User: The target is a Mor transcription activator domain-containing protein from Neisseria.

Target sequence: MTAIEEQDFEAVRHLLPESVLALMTVIGLSETVELVKNLGGTTYPLRQGRTKGSESRLAYLEEIIGGAAGEKMVAALAPCDLFIPKCDQALLELRDRHIRRRFDVQTGKGVPAYEAVNDLALAHKLTDRHIWRILKKPDNAGEQGGLF

Starting binder: SAEPRELKSVLMFHFQTGDVGKSIELFRRFLAKYPDPETEDYQLAAGVNQILEERQEQRRRAQ

Modelled complex:
Amino acid sequence: MTAIEEQDFEAVRHLLPESVLALMTVIGLSETVELVKNLGGTTYPLRQGRTKGSESRLAYLEEIIGGAAGEKMVAALAPCDLFIPKCDQALLELRDRHIRRRFDVQTGKGVPAYEAVNDLALAHKLTDRHIWRILKKPDNAGEQGGLF
Amino acid sequence: SAEPRELKSVLMFHFQTGDVGKSIELFRRFLAKYPDPETEDYQLAAGVNQILEERQEQRRRAQ
Repeated sequence: MTAIEEQDFEAVRHLLPESVLALMTVIGLSETVELVKNLGGTTYPLRQGRTKGSESRLAYLEEIIGGAAGEKMVAALAPCDLFIPKCDQALLELRDRHIRRRFDVQTGKGVPAYEAVNDLALAHKLTDRHIWRILKKPDNAGEQGGLF
Repeated sequence: SAEPRELKSVLMFHFQTGDVGKSIELFRRFLAKYPDPETEDYQLAAGVNQILEERQEQRRRAQ
């Protein structure tokens, strides 16, 4: 699971549909981000797990978001066909913020900039050039500065 | 001691329809009927409703 910080969430809040924000209230921040990363753009048939087919779907859901969050989601919403938005813009901003922060941490420990960039490129499956491009941009201002 | 099915019905309505205005009305009724802020059901309903009311206000300001 990818951990996110509360201040990162506030910065991308305006990029998230209210349904995703509501899911964060039901199952948690990190769990919702994993749900969107793995199932975004799909309609998920959320069931109570009382049939063989629904047991398999519930097990898959719990693999993504964890057992506790899966149970909360079933208790709150099953049965339904749940549309999960893609949220690509928000996910990319979260990634870029993580990359900038990680670079500052590593170079603050004395890791040479080129080495930190190479490590980030491997970790995120991006090119070194793409990492440098991300590093040259400031974090998006978020709610106060943005129209979207 | 909230009725679990009643909160679930409001949540399902919101997620199935996306009707923010009607969802807010239903959440407000639930919160008024079960006004104990120490319960998990109240906290969940209030948390979701706060998001919906904030988005509705943003839409009114954008008009």

Expert: All structures and binding outcomes here are computational predictions, and none has been measured.

User: What does V48D do in the binder's third helix?

Expert: It is predicted to weaken binding. Val48 rests against the target's Ala22 and Thr25, whereas the variant has no reliable bound structure. Burying a charge on this largely nonpolar patch is probably costly.

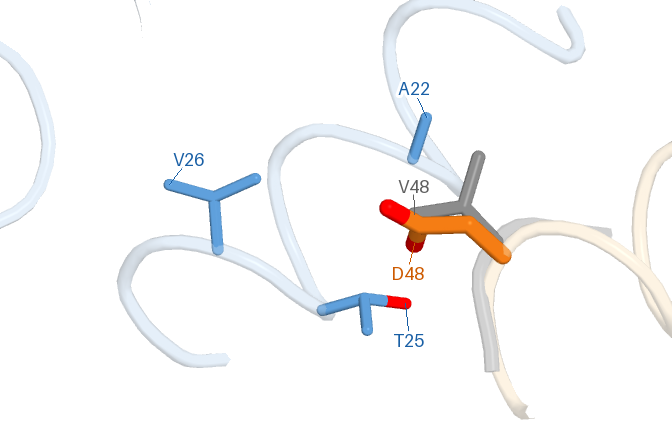
V48D near target Ala22, Thr25 and Val26, with the old side chain gray, the new one orange and target residues blue. Here and below, any dashes link polar atoms that lie close in one sampled model; the text counts only contacts that most of the models share.

User: And R55V, further along that helix?

Expert: The calculation disfavors it. Arg55 hydrogen-bonds to the backbone of target Arg13 and Leu16 and forms a salt bridge with target Glu18. Valine's side chain can do neither, which may explain why this variant cannot be placed confidently.

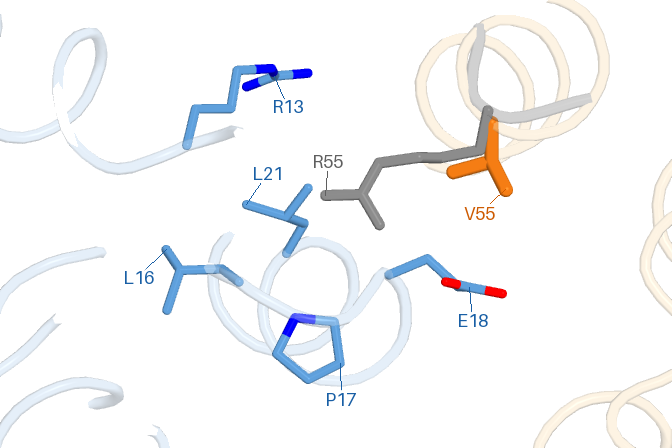
R55V beside target Arg13, Leu16 and Glu18.

User: What about Q16G, L44P and G47I together?

Expert: This is a poorer predicted binder, with an uncertain pose. Leu44 originally covers target Thr25 and Val26, while Gly47 only grazes that threonine and Gln16, in the first helix, brushes target Cys80 and Asp81. Proline and glycine can both destabilize helices, but this variant cannot single out a cause.

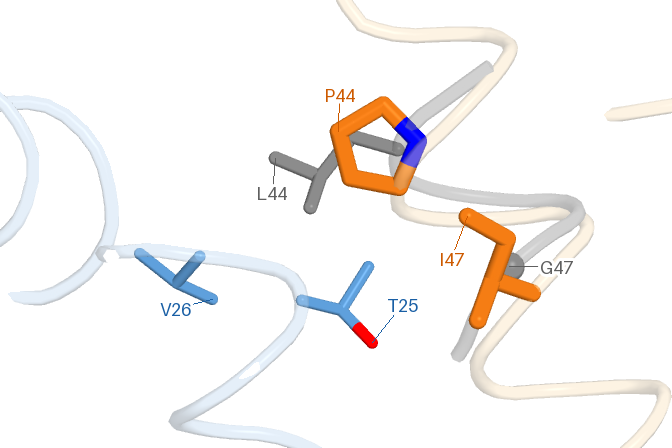
L44P and G47I beside target Thr25 and Val26.

User: How do F15M, Q16S and P37E fare?

Expert: Together they are predicted to weaken binding, and no dependable pose emerges. Phe15, in the first helix, nestles among target Ser19, Ala22, Leu23, Leu77 and Leu82. The binder's Gln16 is peripheral and its Pro37 lies in a loop without lasting target contact, though neither change can be ruled out.

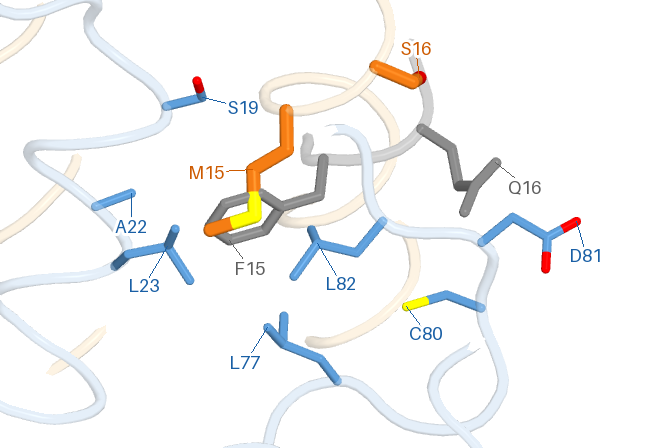
F15M and Q16S with target Ser19, Leu23, Leu77, Asp81 and Leu82.

User: What happens with K8I, L11M and I51V?

Expert: The combination is disfavored by the calculation. Lys8, in the first helix, hydrogen-bonds to the backbone of target Val74, Ala75 and Ala78, which isoleucine's side chain cannot do. However, Leu11 also skims target Ala76 and Leu77, and Ile51 meets target Leu21. With the new pose unresolved, any of the changes could contribute.

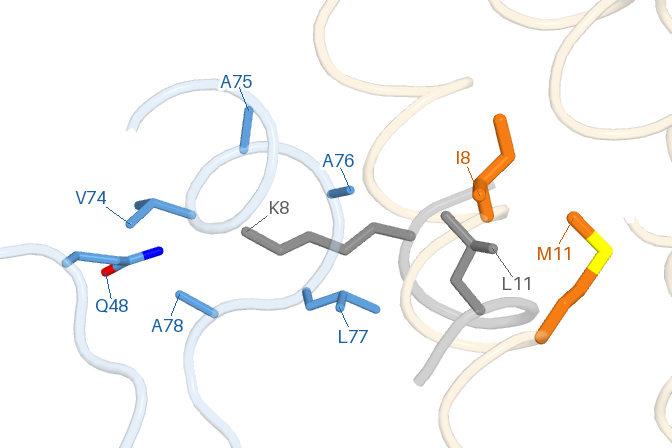
K8I and L11M near target Val74 through Ala78.

User: And L44P alone?

Expert: It makes a poorer predicted binder, without a trustworthy pose. Proline probably sacrifices leucine's packing against target Thr25 and Val26 and, lacking a backbone amide hydrogen, distorts the third helix.

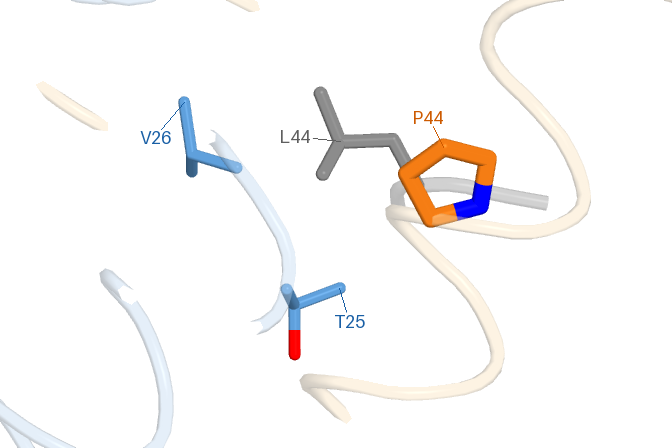
L44P beside target Thr25 and Val26.

User: What does M12Q do in the first helix?

Expert: It is predicted to strengthen binding greatly. Met12 simply leans on target Leu77. Glutamine keeps that contact and adds hydrogen bonds to the backbone of target Leu77 and Pro79, so its amide likely satisfies polar groups where the target's helix gives way to a loop. This variant becomes the parent, the design that further changes are made to and compared with.

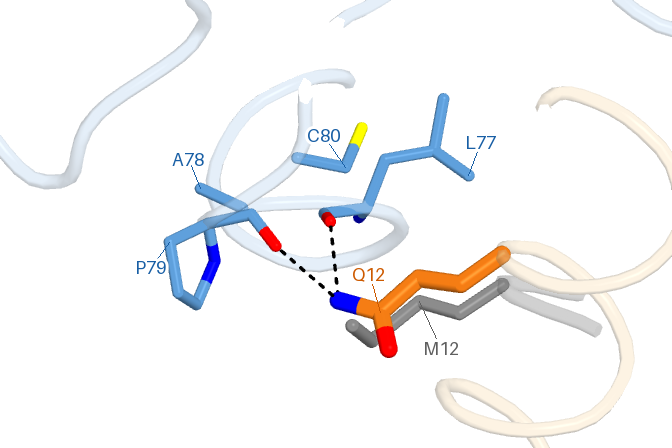
M12Q with target Leu77, Ala78, Pro79 and Cys80.

User: How about F15P, L44R and E54V?

Expert: The calculation strongly disfavors them and finds no convincing pose. Proline replaces the binder's broadly packed Phe15 within a helix, arginine brings charge to where Leu44 meets target Thr25 and Val26, and valine cannot keep Glu54's salt bridge to target Arg13. Their separate costs are unknown.

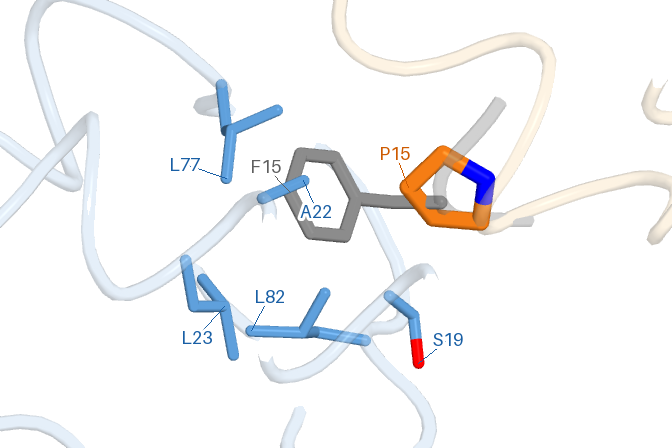
F15P among target Ser19, Ala22, Leu23, Leu77 and Leu82.

User: What does K8I do by itself?

Expert: It is predicted to weaken binding. In the parent, Lys8 lies along target Ala76, Leu77 and Ala78 and hydrogen-bonds to the backbone of Ala75 and Ala78. Isoleucine retains only the Ala76 contact, and a new one between binder Ile51 and target Glu18 does not compensate. Lysine's long reach and amino group seem suited to the carbonyls at this target helix's end.

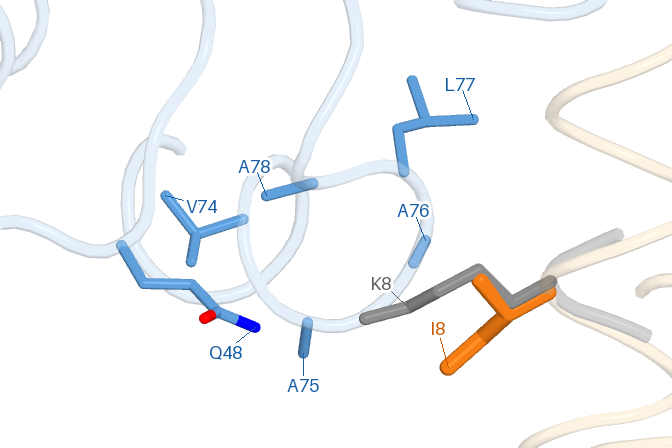
K8I near target Val74 through Ala78.

User: And V20I, K22R and I51V?

Expert: This is a better predicted binder, and all three changes enter the parent. In the second helix, Ile20 touches target Glu18 as valine does, and position 22 still has no persistent target contact. Val51 keeps target Leu21 and also meets Glu18. The fit may be snugger, but no single change can take the credit.

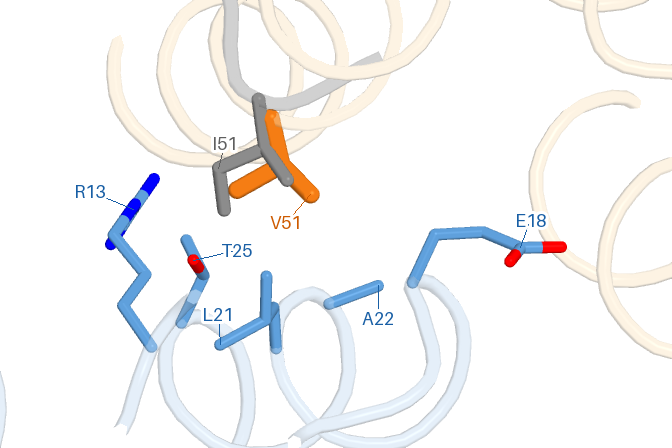
I51V with target Glu18, Leu21 and Ala22.

User: What about G21D in the second helix?

Expert: Predicted binding is essentially unchanged, so the parent keeps glycine. Neither residue engages the target steadily, which probably explains the tolerance.

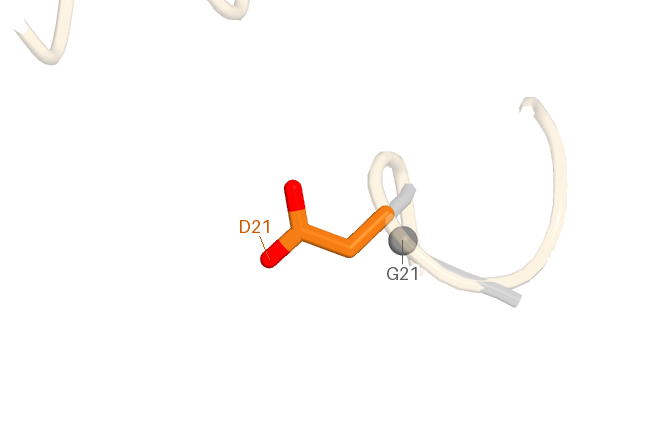
G21D, with no target residue near enough to show.

User: How does G47S fare?

Expert: It is disfavored by the calculation. Serine presses against target Thr25, which glycine hardly reaches, but the binder's Leu44 and Val48 lose that threonine and its Val51 loses target Glu18. Even a small side chain here may nudge the third helix out of place.

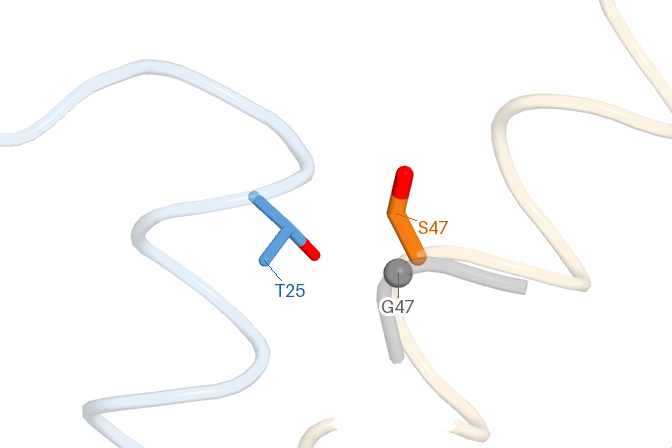
G47S beside target Thr25.

User: And L11I in the first helix?

Expert: The result is a poorer predicted binder. Leucine sits against target Ala76, whereas isoleucine shifts to target Leu77, and binder Val51 loses target Glu18. Branching closer to the backbone may alter how the binder settles.

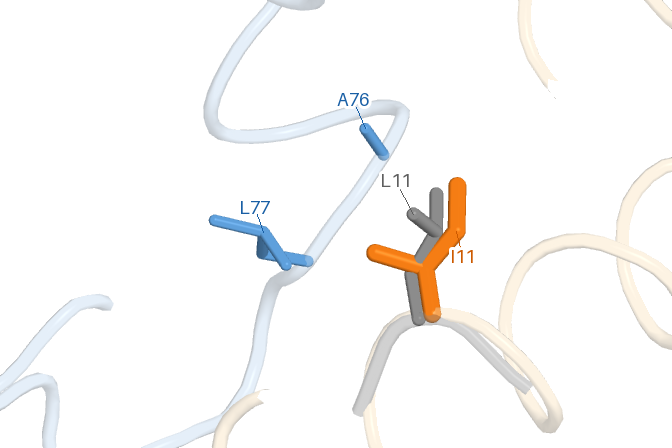
L11I with target Ala76 and Leu77.

User: What do K8S, F15V and R55V do together?

Expert: They are predicted to weaken binding sharply, leaving the pose undetermined. Each shortens a side chain, probably forfeiting the hydrogen bonds from binder Lys8 and Arg55 to the target's backbone, Arg55's salt bridge with target Glu18, and much of binder Phe15's packing.

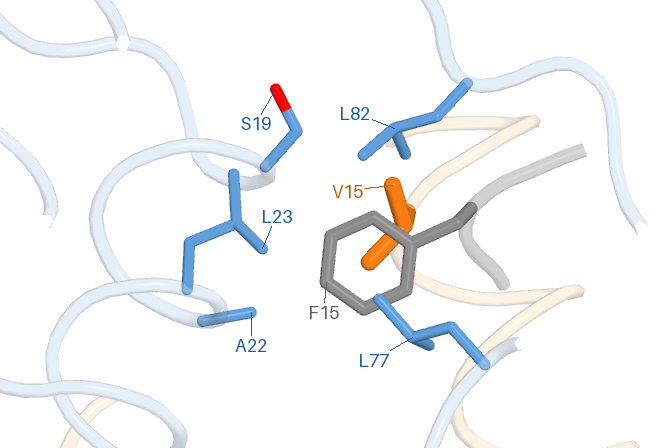
F15V among target Ser19, Ala22, Leu23, Leu77 and Leu82.

User: What about H14F in the first helix?

Expert: The calculation favors it, and it joins the parent. Histidine only brushes target Glu18, while phenylalanine lies against Glu18, Ser19 and Ala22. The larger, nonpolar ring plausibly covers this target helix better. Binder Gln16 also gains a hydrogen bond to the backbone of target Asp81.

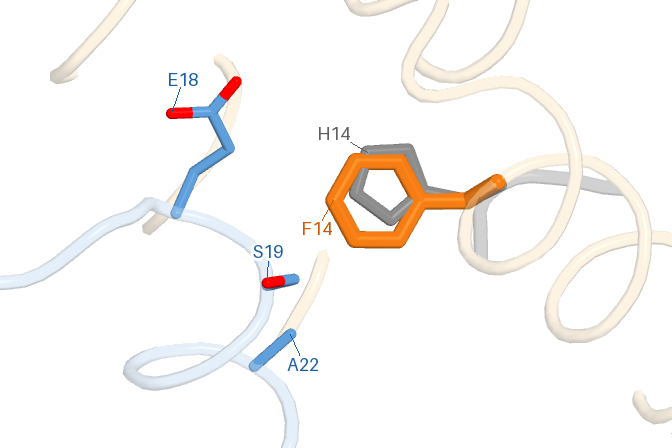
H14F with target Glu18, Ser19 and Ala22.

User: How does V48Y compare?

Expert: It is a far poorer predicted binder and cannot be placed reliably. Tyrosine is probably too bulky for valine's space against target Ala22 and Thr25. Taken with V48D, this suggests the position needs something both small and nonpolar.

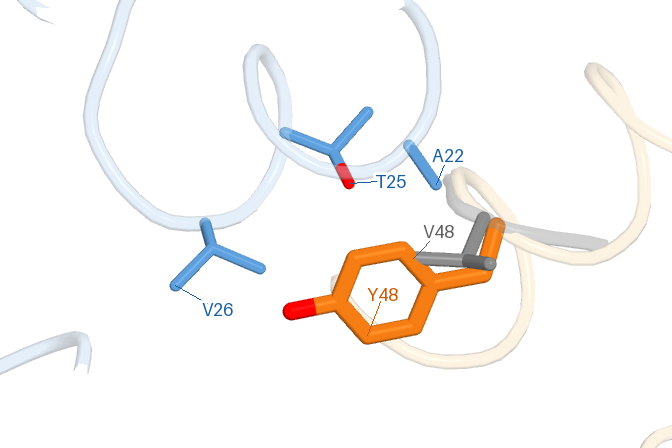
V48Y near target Ala22, Thr25 and Val26.

User: And F15M on its own?

Expert: Predicted binding stays about level, and the parent retains Phe15. Methionine keeps target Ser19, Leu23 and Leu82 while giving up Ala22 and Leu77, so a flexible hydrophobic chain seems adequate. This hints that Q16S or P37E matters in the earlier combination, although the parent differs.

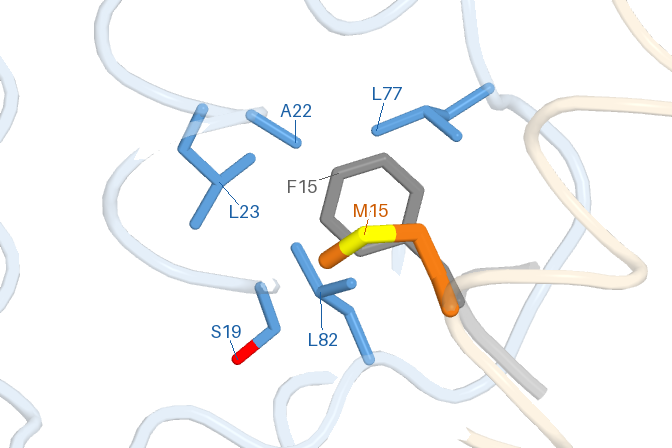
F15M among target Ser19, Ala22, Leu23, Leu77 and Leu82.

User: What does E54W do in the third helix?

Expert: The calculation shows no clear preference, so Glu54 stays. Tryptophan trades the salt bridge with target Arg13 for packing against that arginine and target Leu21, apparently an even exchange.

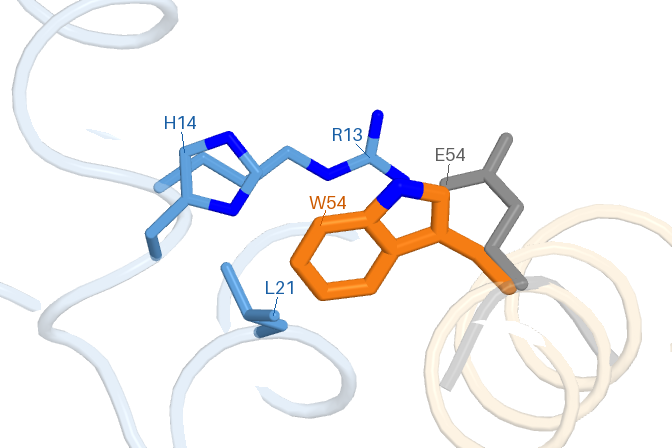
E54W beside target Arg13, His14 and Leu21.

User: What about F14I, G18I and L44I?

Expert: They are heavily disfavored by the calculation. Ile14 keeps target Glu18 and Ser19 but misses Ala22, Ile44 scarcely reaches target Thr25 and Val26, and Ile18, in a binder loop, lacks glycine's faint contact with target Glu18. Binder Phe15 also loses target Ala22, and Gln16 its bond to target Asp81. New contacts from Gln12 to target Cys80 and from Arg55 to the backbone of target Arg13 do not make up the difference. Looser packing or loop strain could be responsible, but the changes are not separated.

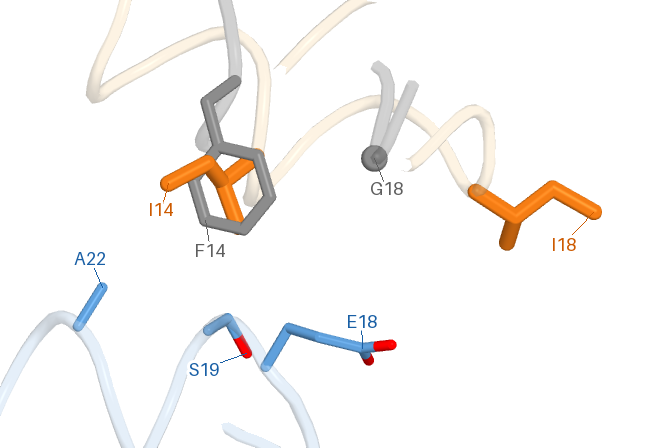
F14I and G18I near target Glu18, Ser19 and Ala22.

User: Which design ranks highest overall?

Expert: The one carrying M12Q, H14F, V20I, K22R and I51V, a far better predicted binder than the start, with a confidently modelled interface.

Its sequence: SAEPRELKSVLQFFFQTGDIGRSIELFRRFLAKYPDPETEDYQLAAGVNQVLEERQEQRRRAQ

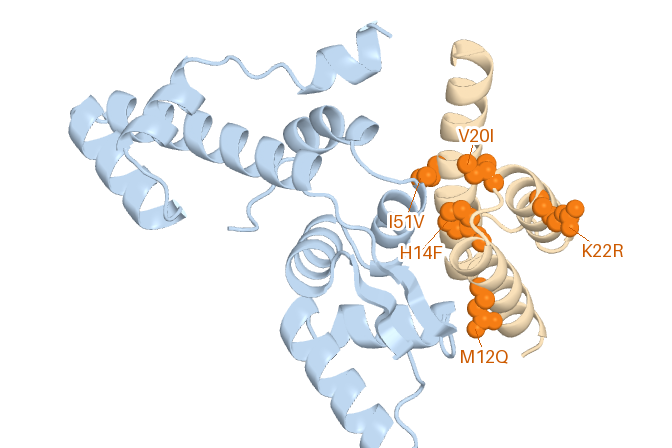
The whole complex, with the target pale blue, the binder pale orange and side chains that differ from the start as orange spheres.

User: What does this target want from a binder?

Expert: The predictions favor a fitted hydrophobic center flanked by polar side chains that reach the target's backbone. In the center, they favor phenylalanine at binder position 14 and phenylalanine or methionine at 15, against the target helix around Ser19. Binder Leu44 and a small nonpolar Val48 cover the patch around target Thr25, while Leu11 meets target Ala76.

On one flank, binder Lys8, Gln12 and Gln16 hydrogen-bond to the target's backbone between Ala75 and Asp81, with Gln12 giving the largest predicted gain. On the other, binder Arg55 bonds to the backbone of target Leu16 and joins binder Arg59 in pairing with target Glu18. Binder positions 21 and 54 tolerate the changes tried.

The predictions argue against proline in the binder's contact helices, charge or bulk at 48, replacing Gly47 even with serine, isoleucine at 11, and exchanging Lys8 or Arg55 for shorter nonpolar residues.